Reshaping a minibinder for an LprI domain protein

The target is a lysozyme inhibitor LprI N-terminal domain-containing protein from Microbulbifer thermotolerans: MKKILLFLSVMSANSACAFNIDEIDKECSKGLIDEMLSCYQSYNDELDELIKEKIEDAKVNYENPKLAIDTQPLWESYINKWCSGRNRLSGGWGQLVYYNCIVDHKIMRLEQLNKYYCTDNGCGKKI

The starting design is an 84-residue helical minibinder: KRGRRPFTEAEIDRLLAEAERALAEKIGPELARFLVKKNAPMLKEVLREAGGSLEEARRFLAAYFDPDASDEERNAAVEDYLDS

A model of the two together, with the target as the first chain:
């Protein structure tokens, strides 16, 4: 059976949808380990693309894109170390702990970027 | 193939709570709760379908929640219990 429905619609709708780790955890608690991991990996891939798009938006439309550019590799290093360090398990369960942690942090990073590079006056948009 | 006794929902909840406590002794309560919550929907369906004795179910859950088990061993434990 296919699950091609609403997740893809969220990407194409281009709406201001907020991610919620508790709802993601519910969606990704179905089936066996491979299905759960695939679910988290799909959210991870989507969040990576959205963060990348926001940094490109910052480069084009904001006065201080260097803040995002310079901190991004440091932040990536931090979350990989933190989320790996929480894991004392091997195999798929270790990956579940890791990806749950990673997705949660990527949601927070996207929120951080959207708050700093906001659409209001005074957010440092280029003229 | 023997007839198999179905579990009540209370028995299923108790089986999973026991498994969580046993897992927590090995990996800590936070990780144990996370992993049991993640697996509970599937495991409840497996327990409802397979039934059997409480002892059989406890052995299944101990094998499934063995922190040293591979993914293949965990999947096999599910399949073996369903086939019993």
């Amino acid at each position: 059976m296919k699950k091609i429905l609403l997740f893809l619609s969220v990407m194409s709708a281009n709406s201001a949808c907020a991610f919620n780790i508790d709802e993601i955890d519910k969606e990704c608690s179905k089936g066996l380990i491979d299905e759960m991991l695939s679910c988290y990996q799909s959210y991870n891939d989507e969040l990576d693309e959205l963060i990348k798009e926001k940094i490109e938006d910052a480069k084009v439309n904001y006065e201080n894109p260097k803040l995002a550019i310079d901190t991004q590799p440091l932040w990536e290093s931090y979350i990989n170390k933190w989320c790996s360090g929480r894991n004392r398990l091997s195999g798929g369960w270790g990956q579940l702990v890791y990806y749950n942690c990673i997705v949660d942090h990527k949601i927070m990073r996207l929120e951080q970027l959207n708050k700093y590079y906001c659409t209001d006056n005074g957010c440092g948009k280029k003229i | 193939k023997r007839g198999r006794r179905p579990f009540t929902e209370a028995e299923i909840d108790r089986l999973l709570a026991e498994a969580e406590r046993a897992l927590a002794e090995k990996i800590g309560p936070e990780l144990a709760r996370f992993l049991v919550k993640k697996n509970a929907p599937m495991l409840k369906e497996v327990l409802r379908e397979a039934g059997g004795s409480l002892e059989e179910a406890r052995r299944f859950l101990a094998a499934y929640f063995d922190p040293d088990a591979s993914d293949e061993e965990r999947n096999a434990a599910v399949e073996d219990y369903l086939d019993s």

The site on the target includes helical residues D25, C28, I33, M36, Y40, R86, G92, W93, L96, V97 and N100, plus loop residues S29, G31, L32, L89 and G91. Every structure and outcome here is computed, with no binding measurement behind it. Each design makes one swap in the binder and is compared with the baseline, the best design so far.

1. What does V78T do in helix 4? Prediction: the design ranks worse. V78 only grazes the target's L32, and with threonine the complex has no reliable pose. A polar, less helix-friendly residue may unsettle the binder itself, but the contacts cannot tell us.

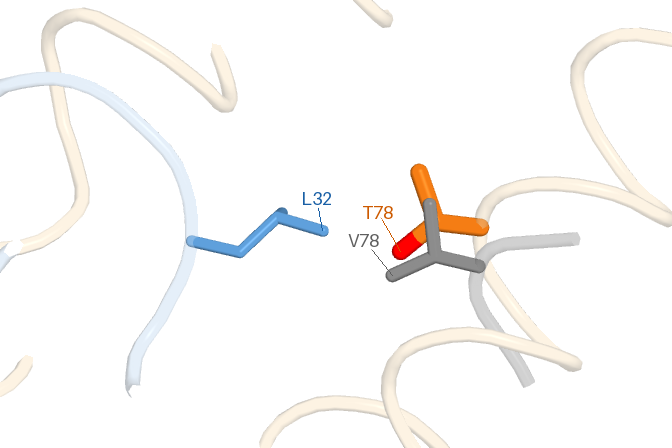
V78T beside target L32, with the old side chain gray, the new one orange and target residues blue. In every panel, a dashed line is a polar contact in that particular model; the text counts only contacts that most of the models share.

2. How does N75L fare in the same helix? Prediction: the ranking hardly moves. Asparagine brushes the target's L32 and I33, while leucine finds no lasting contact despite those greasy neighbors. The binder's D71 also stops packing against I33. The baseline keeps N75.

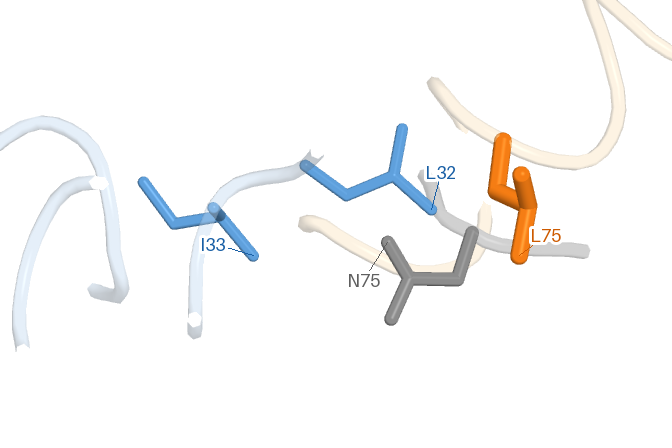
N75L with target L32 and I33.

3. What about F65P in helix 3? Prediction: it ranks worse. F65 rests against the target's W93, and the proline version cannot be placed with confidence. Proline removes the aromatic ring and a backbone hydrogen bond donor, so both packing and helix may suffer.

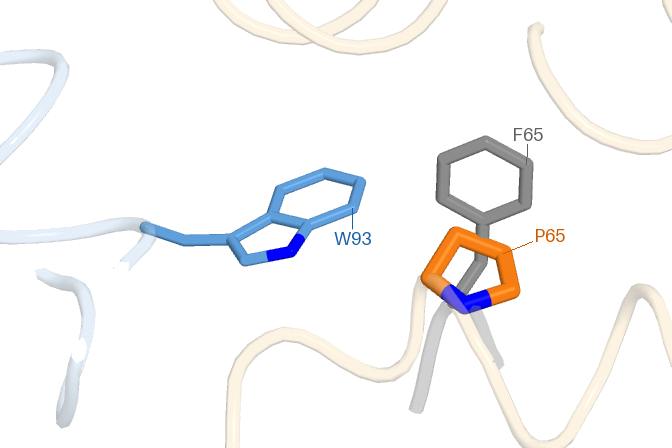
F65P with target W93.

4. What happens next door with Y64F? Prediction: affinity rises, and Y64F enters the baseline. Both rings pack against the target's W93, so the contacts don't explain the gain. Dropping the hydroxyl may suit a nonpolar setting.

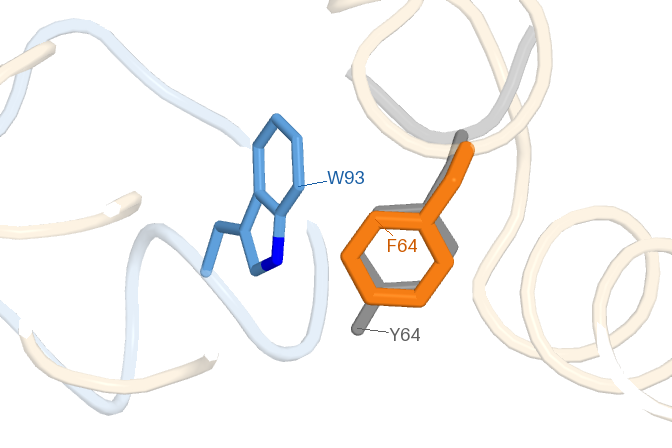
Y64F with target W93.

5. How does N75E do in helix 4? Prediction: this design ranks worse. In place of asparagine's glancing contact with the target's L32 and I33, glutamate brings a negative charge near the target's D34. Repulsion is a likely cause, since uncharged leucine is tolerated here.

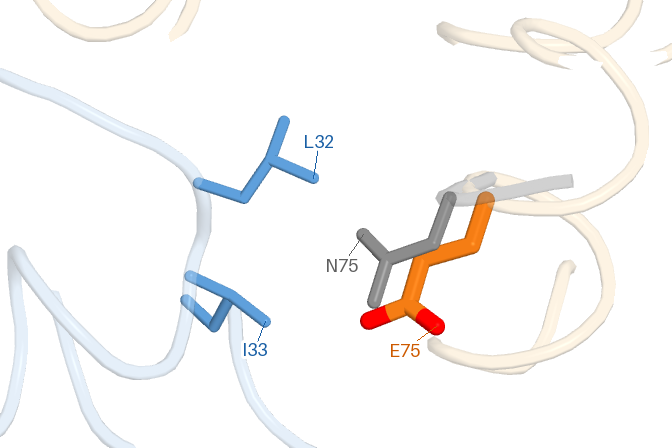
N75E with target L32 and I33.

6. What follows from R74W, one residue earlier? Prediction: affinity falls sharply. R74 lies against the target's W93, and with tryptophan no dependable pose emerges. Arginine can lay its long, positively charged side chain along an aromatic ring, a fit that a rigid indole may not reproduce.

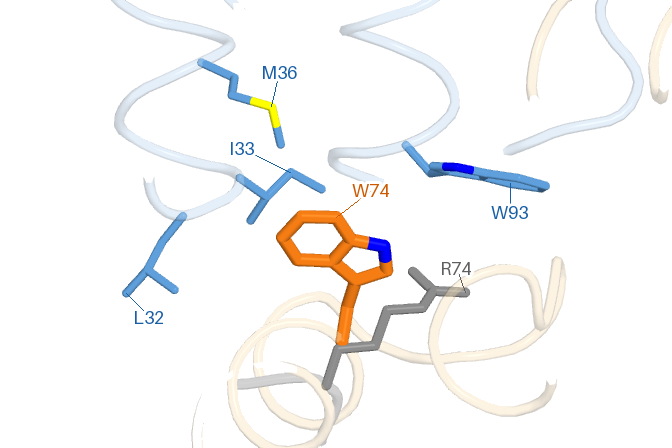
R74W with target L32, I33, M36 and W93.

7. What does L31W do in helix 2? Prediction: it ranks below the baseline. Leucine packs against the target's V97. Tryptophan keeps that contact and reaches R86, while the binder's L35 picks up target L89. The added contacts don't account for the decline, though the larger ring may fit awkwardly.

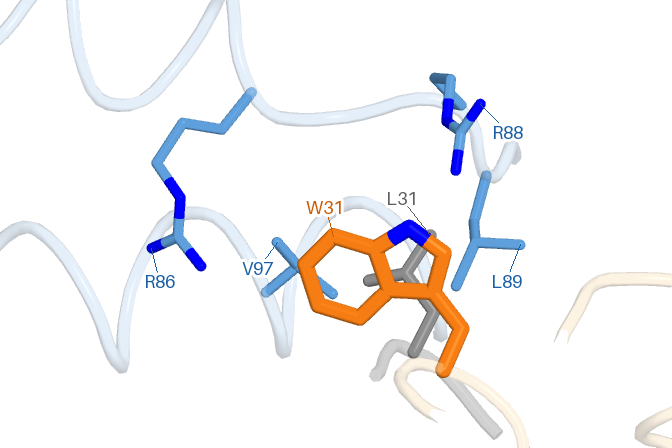
L31W with target R86, R88, L89 and V97.

8. How about N39H, farther along helix 2? Prediction: the design ranks better and becomes the baseline. Asparagine only skims the target's M36 and W93, whereas histidine packs against M36 and hydrogen bonds to W93. Its ring seems to supply both a flat surface and a polar partner. The binder's L23 also gains contact with W93, while its I27 leaves target L89.

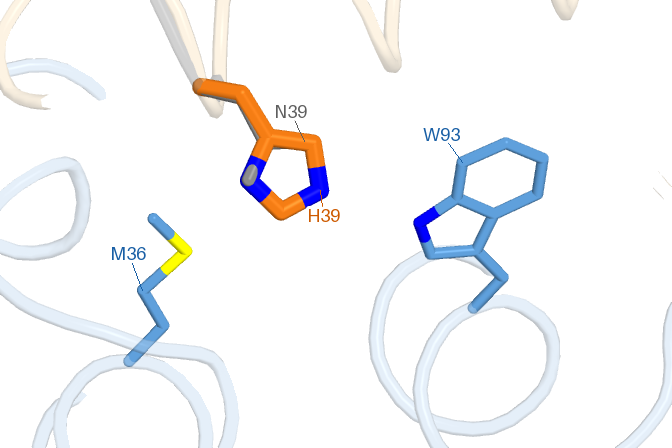
N39H with target M36 and W93.

9. What does R74E do in helix 4? Prediction: it ranks far worse. Arginine's packing against the target's W93 gives way to a complex with no trustworthy pose. Glutamate is shorter and opposite in charge. Together with R74W, this suggests the position depends on arginine's combination of reach and positive charge.

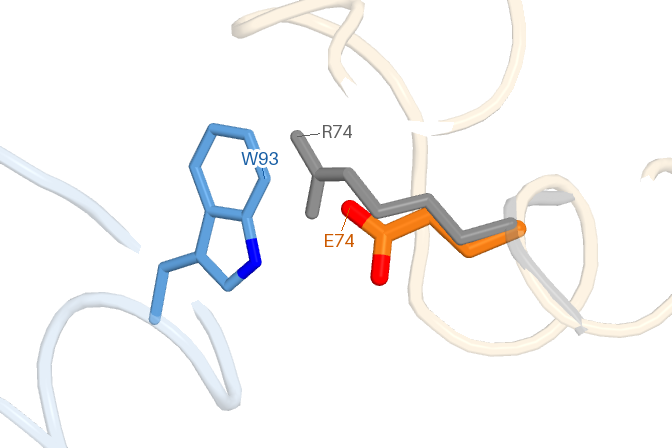
R74E laid onto the earlier design's pose, with target W93.

10. How does E79Y fare in that helix? Prediction: affinity goes up, so Y79 is carried forward. Glutamate has no regular target partner, but tyrosine packs against the target's L32, plausibly covering some of its nonpolar surface. The binder's N75 also settles against L32, and its M42 against target G31.

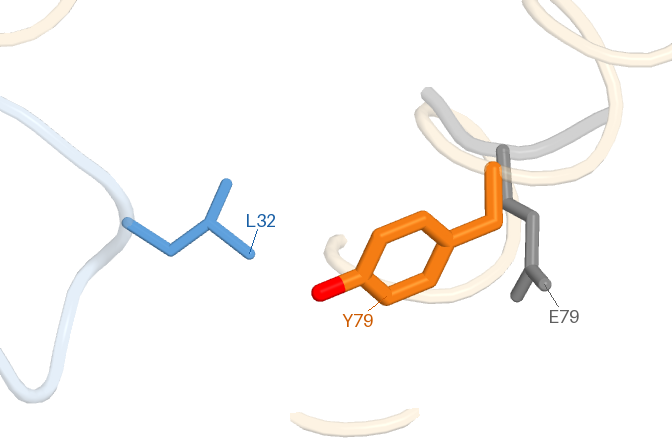
E79Y with target L32.

11. What happens with K38M in helix 2? Prediction: it ranks better, and M38 joins the baseline. Lysine forms a salt bridge with the target's D25 and hydrogen bonds to S29, Y40 and the D25 backbone. Methionine gives these up and packs against D25, C28, S29, Y40 and L96, while the binder's K37 takes over the salt bridge. A flexible, nonpolar chain seems to suit this pocket, with the charge supplied next door. The gain comes even though binder L31 loses target L89, and N75 and Y79 loosen from L32.

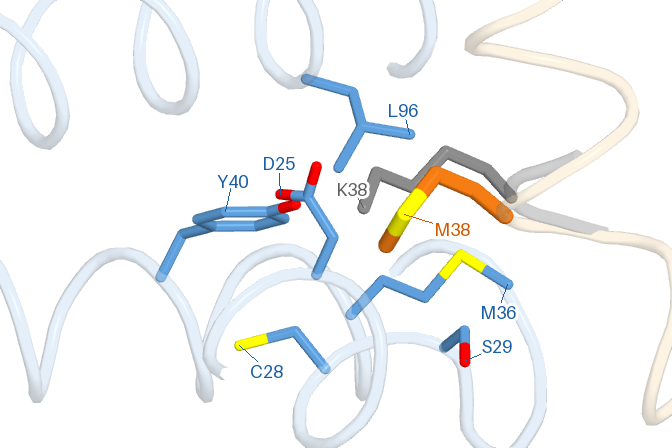
K38M with target D25, C28, S29, M36, Y40 and L96.

12. What about H39I, the next residue along? Prediction: affinity drops steeply. Isoleucine packs against the target's W93 but loses histidine's hydrogen bond to it and the contact with M36. The binder's L23, P41 and M42 lose contacts too, while L35 and F64 gain some. Nonpolar packing alone appears a poor substitute for the polar ring.

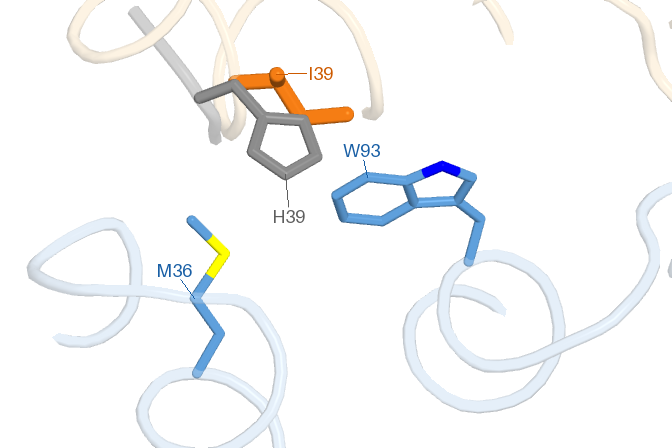
H39I with target M36 and W93.

13. How does M38F do in the same helix? Prediction: the design ranks much worse. Phenylalanine keeps methionine's contacts with the target's D25, S29, Y40 and L96 but misses C28, and the binder's K37 stops packing against D25. New contacts from binder L31 and N75 don't compensate. The pocket may be unable to seat a broad, rigid ring.

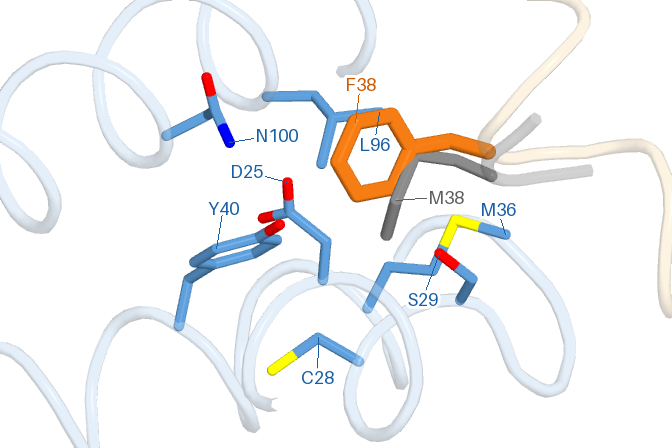
M38F with target D25, C28, S29, M36, Y40, L96 and N100.

14. What comes of Y79W in helix 4? Prediction: affinity is roughly unchanged, and Y79 stays. In this baseline tyrosine only brushes the target's L32, and tryptophan makes no consistent contact, so there seems little to lose.

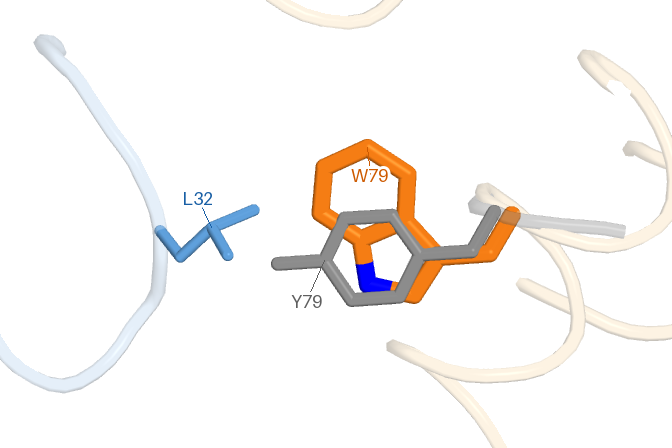
Y79W with target L32.

15. What does F34S do in helix 2? Prediction: affinity falls a long way. F34 packs against the target's L96, V97 and N100, while serine just grazes N100. The binder's M38 also loses target D25 and C28, and a new salt bridge from K37 to target D22 brings no rescue. Removing the ring probably leaves a hollow in the interface.

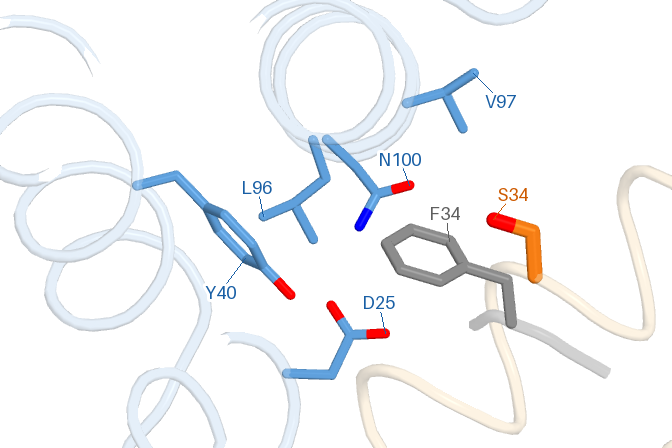
F34S with target D25, Y40, L96, V97 and N100.

16. How about E30Q, a turn earlier? Prediction: it ranks level with the baseline, which keeps E30. Glutamate's salt bridge with the target's R86 disappears, and glutamine finds no stable partner. The bridge seems to add little, as is common for charge pairs exposed to water.

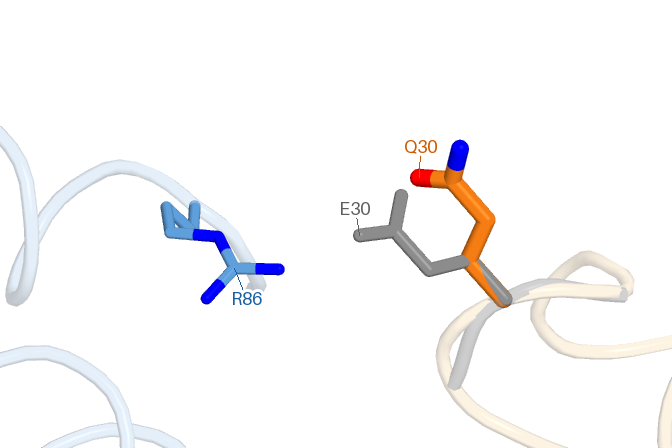
E30Q with target R86.

17. How does F34L fare in helix 2? Prediction: it ranks worse. Leucine holds on to the target's V97 and N100 but not L96. The binder's M38 loses packing against D25, C28 and S29, though it gains a backbone hydrogen bond to S29. Leucine costs less than serine, suggesting that it fills part of the ring's space.

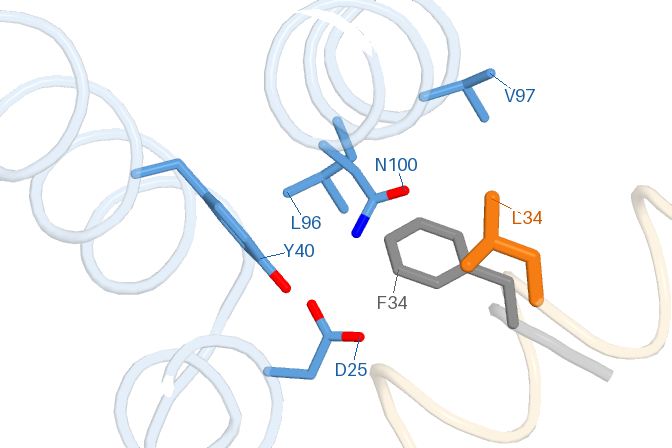
F34L with target D25, Y40, L96, V97 and N100.

18. What does A76R do in helix 4? Prediction: the ranking stays about the same, and the baseline keeps A76. Neither residue makes lasting contact with the target, so the added charge probably faces solvent.

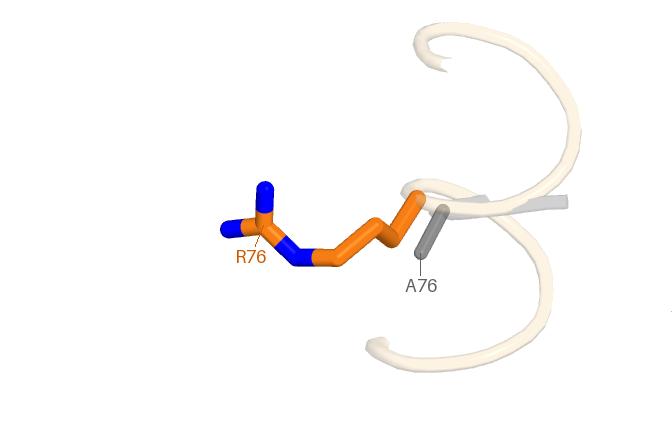
A76R, with no target residue close enough to be drawn.

The best design combines Y64F, N39H, E79Y and K38M. It ranks far better than the start, and its interface is predicted with confidence: KRGRRPFTEAEIDRLLAEAERALAEKIGPELARFLVKMHAPMLKEVLREAGGSLEEARRFLAAFFDPDASDEERNAAVYDYLDS

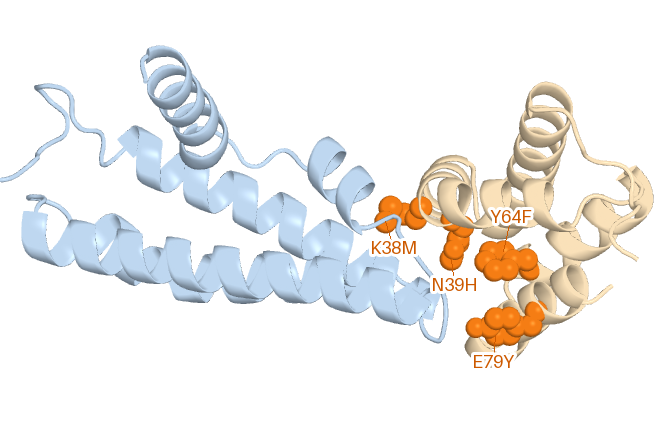
The final complex, with the target pale blue, the binder pale orange and side chains that differ from the start as orange spheres.

So what does this target want? The predictions favor a binder that surrounds the target's W93, using L23, L35, F65 and R74 for packing and H39 for a hydrogen bond. Along helix 2, they favor a full aromatic ring at 34 against target L96, V97 and N100, and leucine at 31 against V97. At 38 they favor flexible methionine in the pocket by target C28 and Y40, with K37 pairing with D25. Phenylalanine at 64 and tyrosine at 79 also help, though neither holds a firm target contact in the final model.

The predictions argue against bulky rings at 31 or 38, smaller side chains at 34, isoleucine at 39, proline at 65, threonine at 78, and tryptophan or glutamate in place of R74. Negative charge at 75, near the target's D34, is also disfavored. Positions 30 and 76 look more forgiving.